# A helical minibinder against a Bacillaceae recombinase

The target is a resolvase/invertase-type recombinase catalytic domain-containing protein from Bacillaceae: MAFKKLPYKKALVVDVNGNLGHVSDLTEEFSIDIYSVFEIEDEEYKEVRRNIGLTLNFRELLSENDVDVIVVNSISDFSNFEQLFSLVHFFTFIKFNIVFANERIDTGKKQSLFEVLQYVQSSFSKAG

The starting minibinder has 85 residues: MSAEEKLERLFRRYLRTLRGHFREFTRIVNGIREVLENPGSEGAEERLRRLNRELRRFKREYYEDADELNEEFEEILEELEEEEQ

Computed backbone of the complex, before any changes:
Amino acid sequence: MAFKKLPYKKALVVDVNGNLGHVSDLTEEFSIDIYSVFEIEDEEYKEVRRNIGLTLNFRELLSENDVDVIVVNSISDFSNFEQLFSLVHFFTFIKFNIVFANERIDTGKKQSLFEVLQYVQSSFSKAG
Amino acid sequence: MSAEEKLERLFRRYLRTLRGHFREFTRIVNGIREVLENPGSEGAEERLRRLNRELRRFKREYYEDADELNEEFEEILEELEEEEQ
Repeated sequence: MAFKKLPYKKALVVDVNGNLGHVSDLTEEFSIDIYSVFEIEDEEYKEVRRNIGLTLNFRELLSENDVDVIVVNSISDFSNFEQLFSLVHFFTFIKFNIVFANERIDTGKKQSLFEVLQYVQSSFSKAG
Repeated sequence: MSAEEKLERLFRRYLRTLRGHFREFTRIVNGIREVLENPGSEGAEERLRRLNRELRRFKREYYEDADELNEEFEEILEELEEEEQ
């Protein structure tokens, strides 16, 4: 799964567990600027996903700063499948694609997303 | 109903939709895994074909539901902005 090119110019990074090595590789390779880094377990960020008023403000903030993509370091950084699925679902809802830097997966390429999620879900089920 | 109240109702619907999608995806993927772990079992090929059809339908519904929710969200946001101006 290799990208030939990416159309994105500015990213919000969602930090799952502090590992961001693949983010730097991706953003440097494709000349993507990093607007900011949000920690997924930060209570402020979790409230954004649970409060519609904060969701609206968050979407507005991203739009006003020309953010056009969400970057996550790796699918493998997630501790459970529901957390991953919920993140993907949330950004689908507010119309932002996610690029997973390590796996080189773009959720805007709908054909491959669920094949990957299916594989990942099975891996969590075996472990649990 | 006020724009704020419409947003709260929409968000509750979004949360129900998320839970429904998660359950349905999990059910389908678990079914596919079971078939693949027992490839010689009776009816496995037919069940796999059915589950793959269900997965294709799920993918379609996932994006349709997301588009519908987002369109309503945009309409309510516009209403809310007009109220502020």

The site is mostly helical. The target's Phe81, Phe85, His89, Phe93 and Phe114 form an aromatic surface, bordered by Ile52, Leu56, Arg59 and Lys95 toward one end and Gln118 and Gln121 toward the other. The binder lays two helices across it. All structures here are computed, as is every judgment of whether binding rises, falls or holds. Each design is built on the incumbent, the best so far, and compared with it.

## The aromatic surface and its borders

The first design combines E8Y and F25K. Binder Glu8 rests on target Ile52, while Phe25 sits among target Phe81, Phe85, Phe114, Leu117 and Gln118. When both are introduced, predicted binding declines sharply. No reliable pose emerges, but burying a lysine among those rings is probably costly.

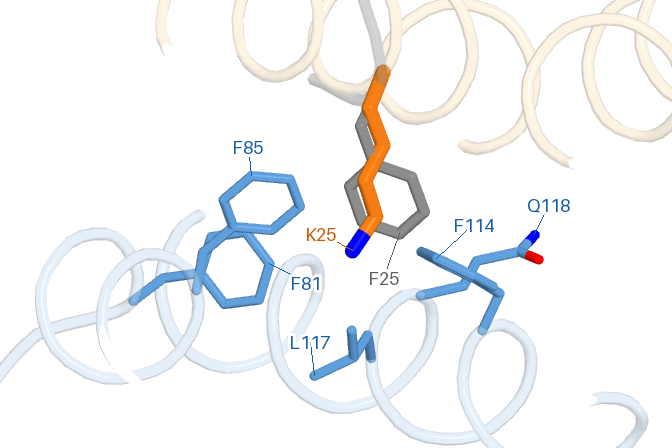
F25K overlaid on the incumbent's pose near target Phe81, Phe85 and Phe114, with the old side chain gray, the new one orange and target residues blue. In every panel, a dashed line is a polar contact in that particular model; the text follows the consensus of the predictions, so the two can differ.

Y14P and F22V replace rings that meet the target's His89, Phe90 and Phe93, and its Phe81, Glu82 and Phe85, respectively. This binder is predicted to be far weaker and cannot be placed with confidence. Proline likely disrupts helix 1, and valine has little reach.

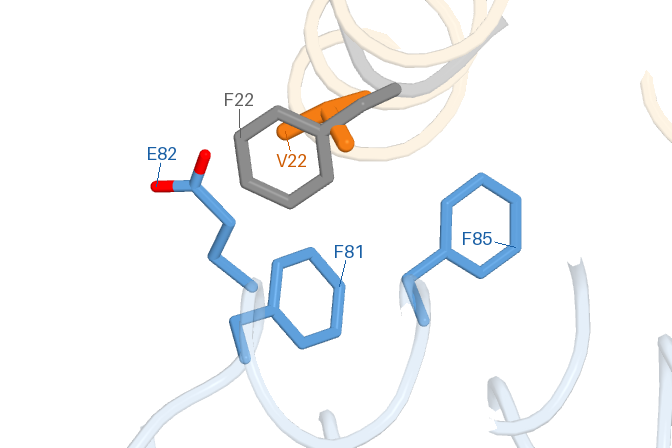
F22V beside target Phe81, Glu82 and Phe85.

Y14I comes with N70W and F73D. Binder Asn70 lies against target Lys95, and Phe73 against Leu56, Arg59 and Phe93. With these in place, the modelled binder badly underperforms the incumbent. Its position is uncertain, though losing rings on both sides of target Phe93 could explain the drop.

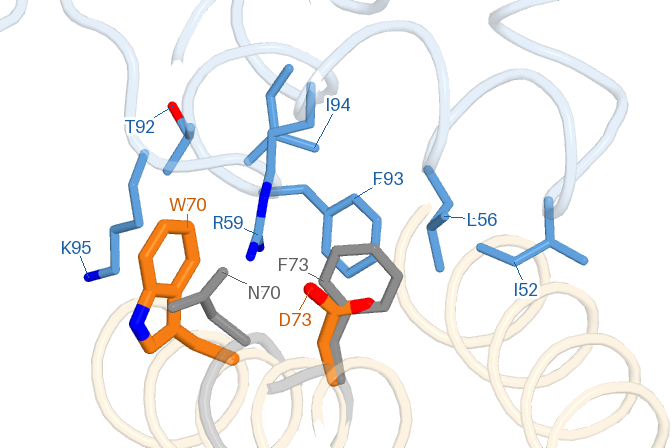
N70W and F73D overlaid on the incumbent's pose near target Leu56, Arg59, Phe93 and Lys95.

N70K alters the Lys95 contact again, and L77M changes a leucine touching target Leu56. The pair strongly disfavors predicted binding, leaving no dependable pose. The new lysine may be repelled by the target's Lys95 and Arg59.

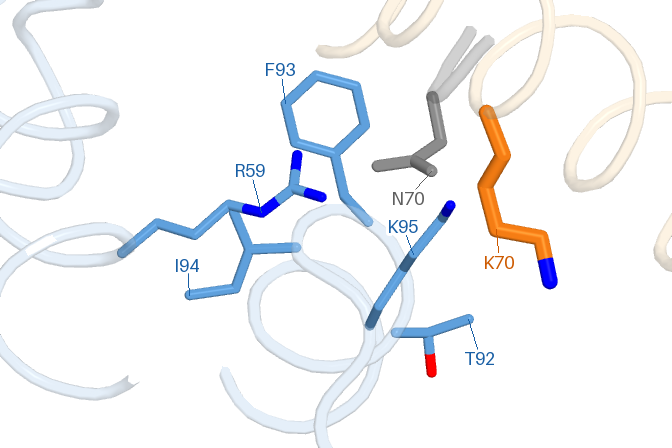
N70K near target Arg59, Phe93 and Lys95.

## Around His89 and Phe114

Next come L18M, F58R and A66G. Binder Leu18 contacts target Phe85, Ser86 and His89, Phe58 meets Phe114, and Ala66 grazes Thr92. The substitutions render the binder much less sticky in the prediction, with no settled placement. Arginine may suit Phe114 poorly, and glycine may loosen helix 2.

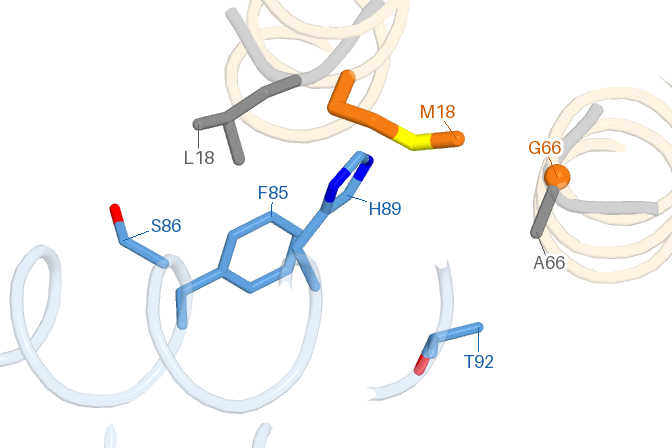
L18M and A66G overlaid on the incumbent's pose near target Phe85, Ser86, His89 and Thr92.

L18M returns with E8D, beside target Ile52, and Y63E, which replaces a ring lying on target Thr92, Lys110 and Phe114. The set is computed to be highly unfavorable. There is no trustworthy pose, but glutamate seems a poor replacement for that packing.

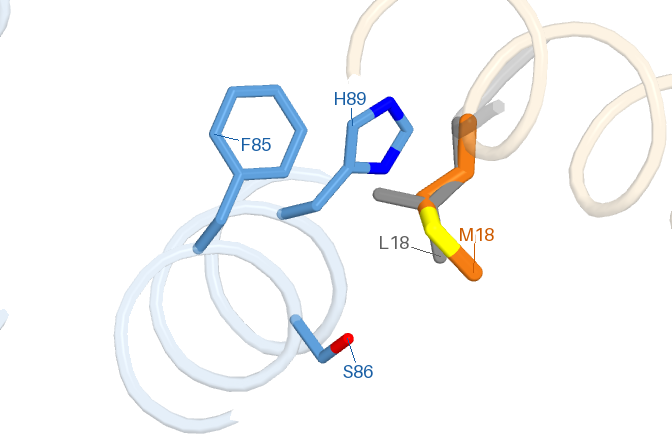
L18M beside target Phe85, Ser86 and His89.

L18H, F22N and Y63E alter both binder contacts just described and the ring over target Phe81 and Phe85. When they enter the incumbent, predicted binding falls steeply and the docking becomes uncertain. Stripping aromatic surface from both helices is a plausible cause.

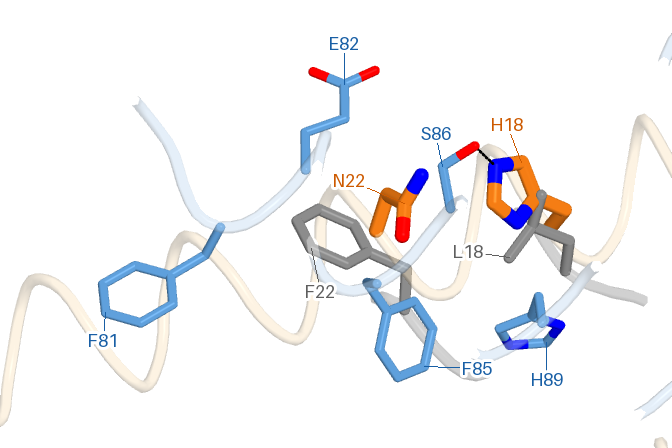
L18H and F22N near target Phe81, Glu82, Phe85, Ser86 and His89.

L55E changes a residue that only brushes target Gln118, while F58Y and Y63P change neighbors of target Phe114. The resulting binder is expected to be much weaker, again without a credible pose. Proline in helix 2 is the likeliest culprit.

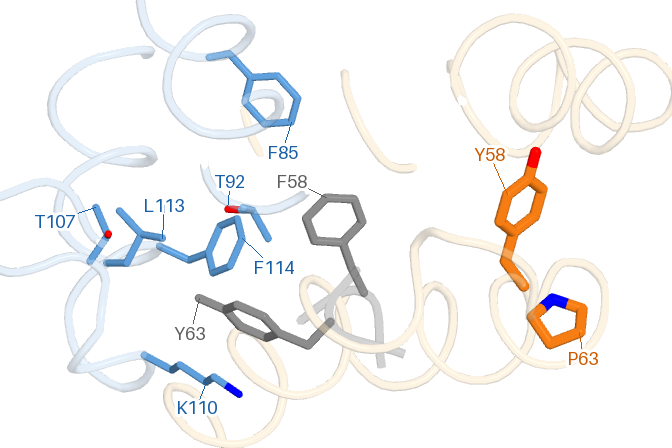
Y63P and F58Y overlaid on the incumbent's pose near target Thr92, Lys110 and Phe114.

## Along helix 1 and its flanks

L18K, at the contact with target Phe85, Ser86 and His89, accompanies T26N and R33N. Binder Thr26 skims target Gln121, and Arg33 skims Gln121, Ser122 and Ser125. With all three in place, the binder is predicted to outbind the incumbent by a wide margin, and replaces it.

Asn26 hydrogen-bonds to target Gln121 and Asn33 to Ser122, while binder Phe25 gains Gln121. Lys18 keeps Ser86 and His89, despite approaching the target's like-charged Arg49. Short amides probably suit this polar rim, turning glancing contacts into defined ones, although no substitution is tested alone.

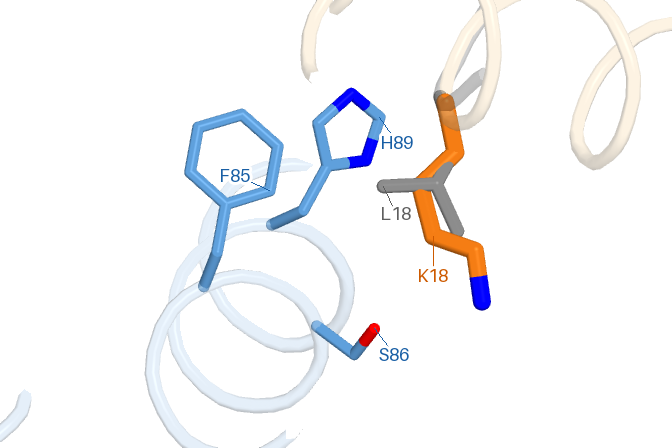
L18K beside target Phe85, Ser86 and His89.

F11Q replaces a ring on target Asn51 and Ile52, and L80V shortens a marginal contact with Leu56. Together they have a roughly neutral influence on predicted binding, so the incumbent stays. Gln11 still touches Ile52 and hydrogen-bonds to its backbone, perhaps compensating for the ring. Val80 makes no lasting contact.

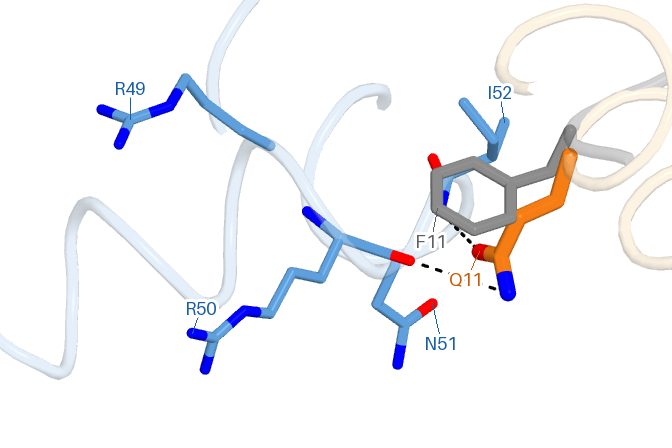
F11Q beside target Arg49, Arg50, Asn51 and Ile52.

Y14L, T17V and K59M follow. Binder Tyr14 now hydrogen-bonds to target His89 and the Phe90 backbone besides packing there; Thr17 grazes His89, and Lys59 lies on Phe114. The changes make the modelled binder far less sticky, with no reliable pose. Leucine supplies neither ring nor hydroxyl, which may explain the loss.

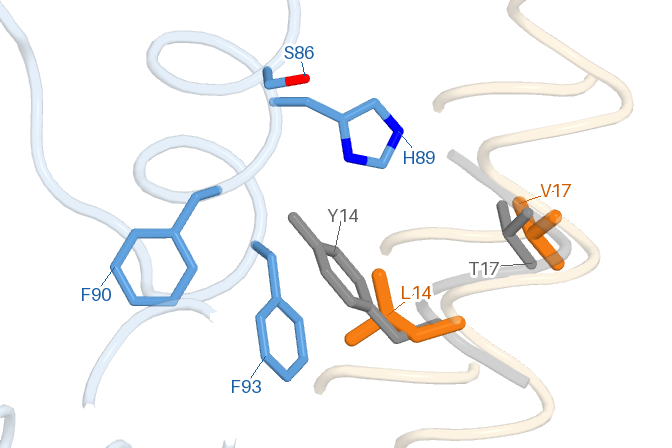
Y14L and T17V overlaid on the incumbent's pose near target His89, Phe90 and Phe93.

H21L replaces a histidine that contacts target Phe85 and hydrogen-bonds to His89. N70S shortens the asparagine that touches target Lys95 and bonds to the Phe93 backbone. The pair is about neutral for predicted binding and is not kept. Leu21 retains only Phe85, while Ser70 preserves the backbone bond. New contacts from binder Arg12 and Leu15 to target Val48 may offset the losses.

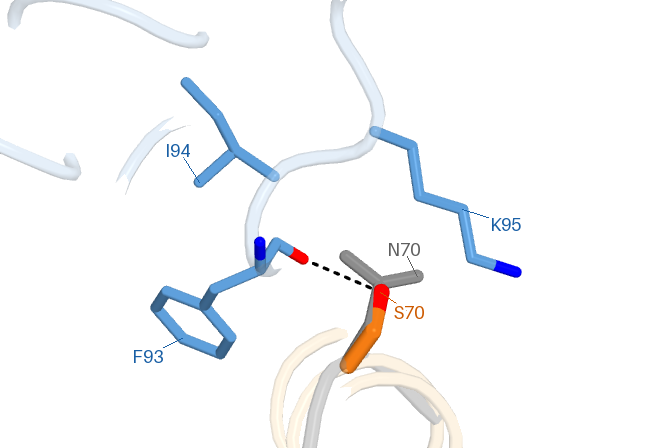
N70S beside target Phe93, Ile94 and Lys95.

## Helix 2 and its partners

F73M, E74R and L77F alter one corner: binder Phe73 covers target Thr55, Leu56, Arg59 and Phe93, Glu74 forms a salt bridge with Arg59, and Leu77 meets Leu56. When they are introduced, predicted binding declines. Met73 loses Thr55, Phe77 gains no new partner, and Arg74 has no stable contact. The broken salt bridge probably contributes.

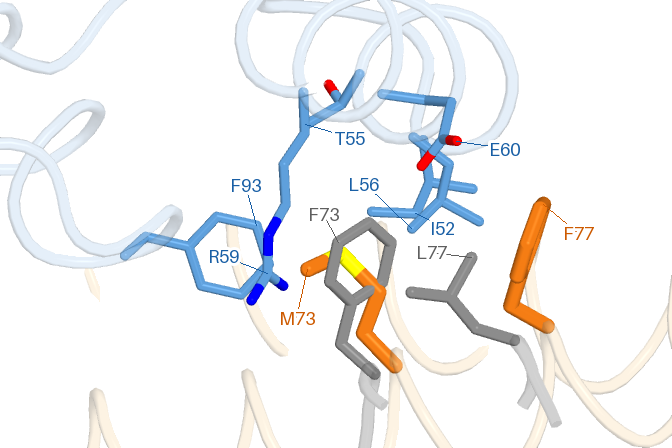
F73M and L77F near target Thr55, Leu56, Arg59 and Phe93.

E74K and L77W revisit the contacts with target Arg59 and Leu56, together with L55K near Gln118. This binder is predicted to be far weaker. Lys55 reaches target Phe114, and both it and binder Lys59 pair with Glu115. These gains apparently cannot make up for losing the Arg59 bridge and several helix 1 contacts; Trp77 still reaches only Leu56.

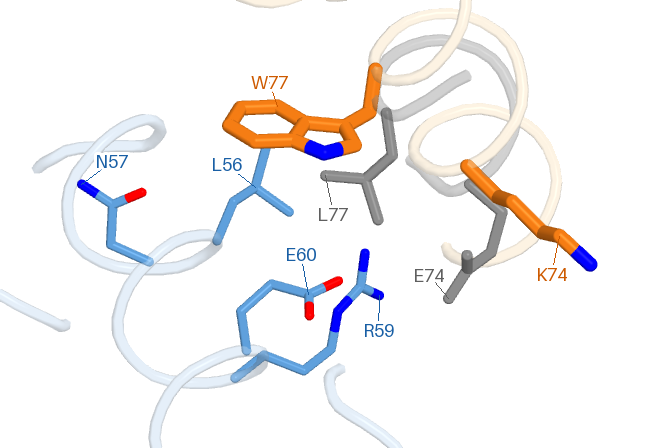
L77W and E74K near target Leu56, Arg59 and Glu60.

F11M changes the ring at target Asn51 and Ile52, and Y63T the one at Thr92, Lys110 and Phe114. With both in place, the binder is computed to fall far short of the incumbent. Met11 keeps its partners and adds Arg50, but Thr63 only grazes Lys110. Since position 11 tolerated glutamine, losing Tyr63's packing seems the better explanation.

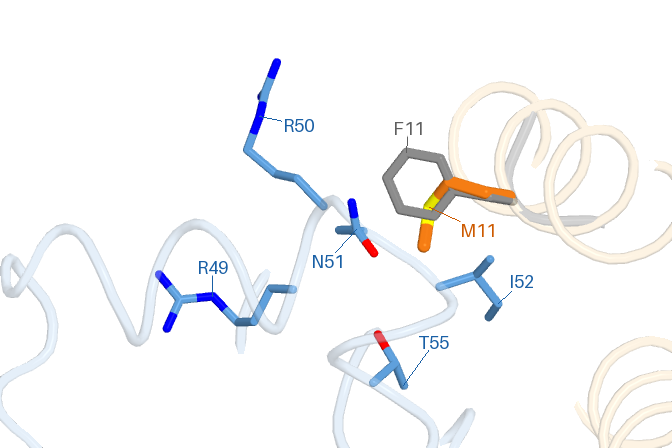
F11M beside target Arg50, Asn51 and Ile52.

L69M, at target Phe93, joins N70D, at Phe93 and Lys95, and E74K, at Arg59. The combination disfavors predicted binding. Met69 keeps Phe93, and Asp70 takes over the Arg59 salt bridge as Lys74 disengages, but the bond to the Phe93 backbone disappears. Relocating the acid seems insufficient when a positive charge takes its old place.

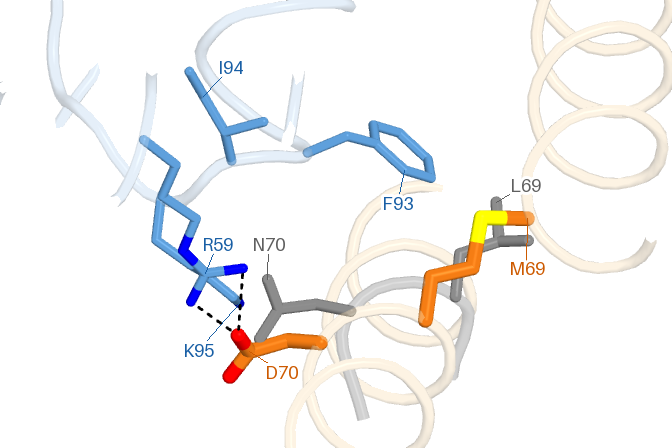
N70D and L69M near target Arg59, Phe93 and Lys95.

F11Q, beside target Ile52, now accompanies Y62Q. Binder Tyr62 contacts target His89, Thr92 and Phe114 and hydrogen-bonds to Thr92. The pair renders the binder much less sticky in the model. Gln62 loses Phe114, Gln11 bonds to the backbone of target Arg50 and Ile52, and the pose shifts, taking binder Tyr14 off His89. F11Q was tolerated earlier, so Tyr62's ring probably helps hold the binder in register.

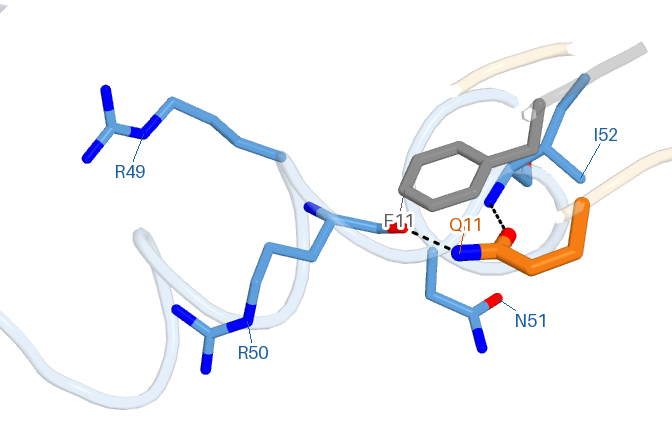
F11Q near target Arg49, Arg50, Asn51 and Ile52.

A66L and L69F enlarge residues that touch target Thr92 and Phe93, respectively. They are predicted to be favorable, and this design becomes the incumbent. Leu66 spans target His89, Thr92 and Phe93, while Phe69 stays on Phe93 and binder Asn70 now packs there too. Fuller packing around that ring likely outweighs binder Tyr62's lost contact and hydrogen bond with Thr92.

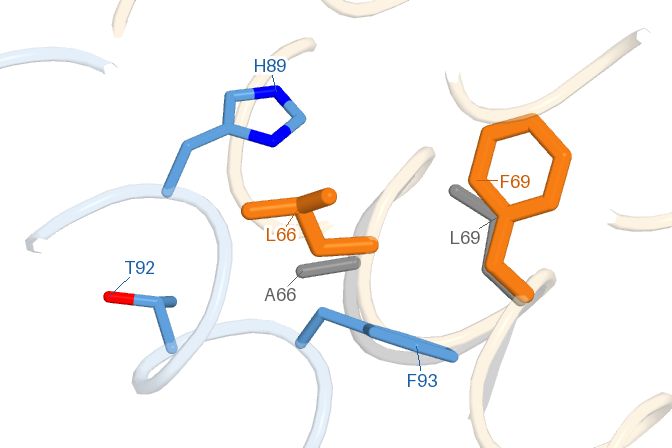
A66L and L69F against target His89, Thr92 and Phe93.

F25Y adds a hydroxyl within the target's Phe81, Phe85 and Phe114 cluster. F69W and N70I change neighbors of target Phe93, including the backbone-bonding asparagine. When these are introduced, predicted binding drops sharply. Tyr25 bonds to the Gln118 backbone but leaves Phe85 and Gln121, Trp69 adds His89, and Ile70 cannot make the side-chain hydrogen bond. Binder Tyr14 and Lys18 also lose bonds to His89 and Ser86, suggesting that the extra bulk unsettles the fit.

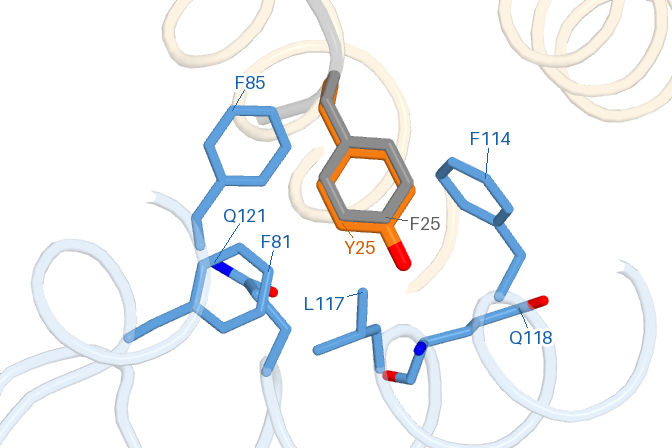
F25Y among target Phe81, Phe85, Phe114, Leu117, Gln118 and Gln121.

## What the target wants

The best design carries L18K, T26N, R33N, A66L and L69F, and is predicted to bind far better than the start, with a confidently modelled interface: MSAEEKLERLFRRYLRTKRGHFREFNRIVNGINEVLENPGSEGAEERLRRLNRELRRFKREYYEDLDEFNEEFEEILEELEEEEQ

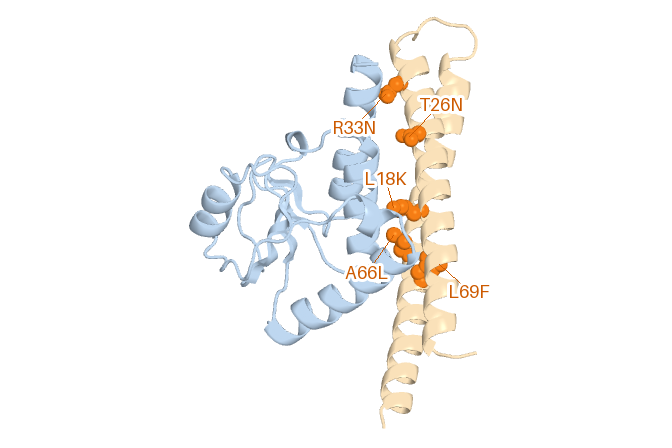
The final complex, with the target pale blue, the binder pale orange and side chains that differ from the start as orange spheres.

The predictions favor an aromatic core with a polar rim, although grouped substitutions leave individual contributions uncertain. On the binder, that means Tyr14 at target His89 and Phe90, Phe22 and Phe25 at the Phe81 and Phe85 cluster, and Phe58, Tyr62 and Tyr63 around Phe114. Leu66, Phe69 and Phe73 supply hydrophobic packing around target Phe93.

At the rim, the models favor binder Lys18, which in the final complex hydrogen-bonds to target Ser86 and the Tyr45 backbone, and short amides at 26 and 33 facing Gln121 and Ser122. Position 70 suits a small hydrogen-bonding side chain, and 74 an acid for target Arg59. Binder positions 11, 21 and 80 appear more forgiving.

The predictions argue against helix-breaking prolines, small or charged replacements for the core rings, and positive charges at binder positions 70 and 74.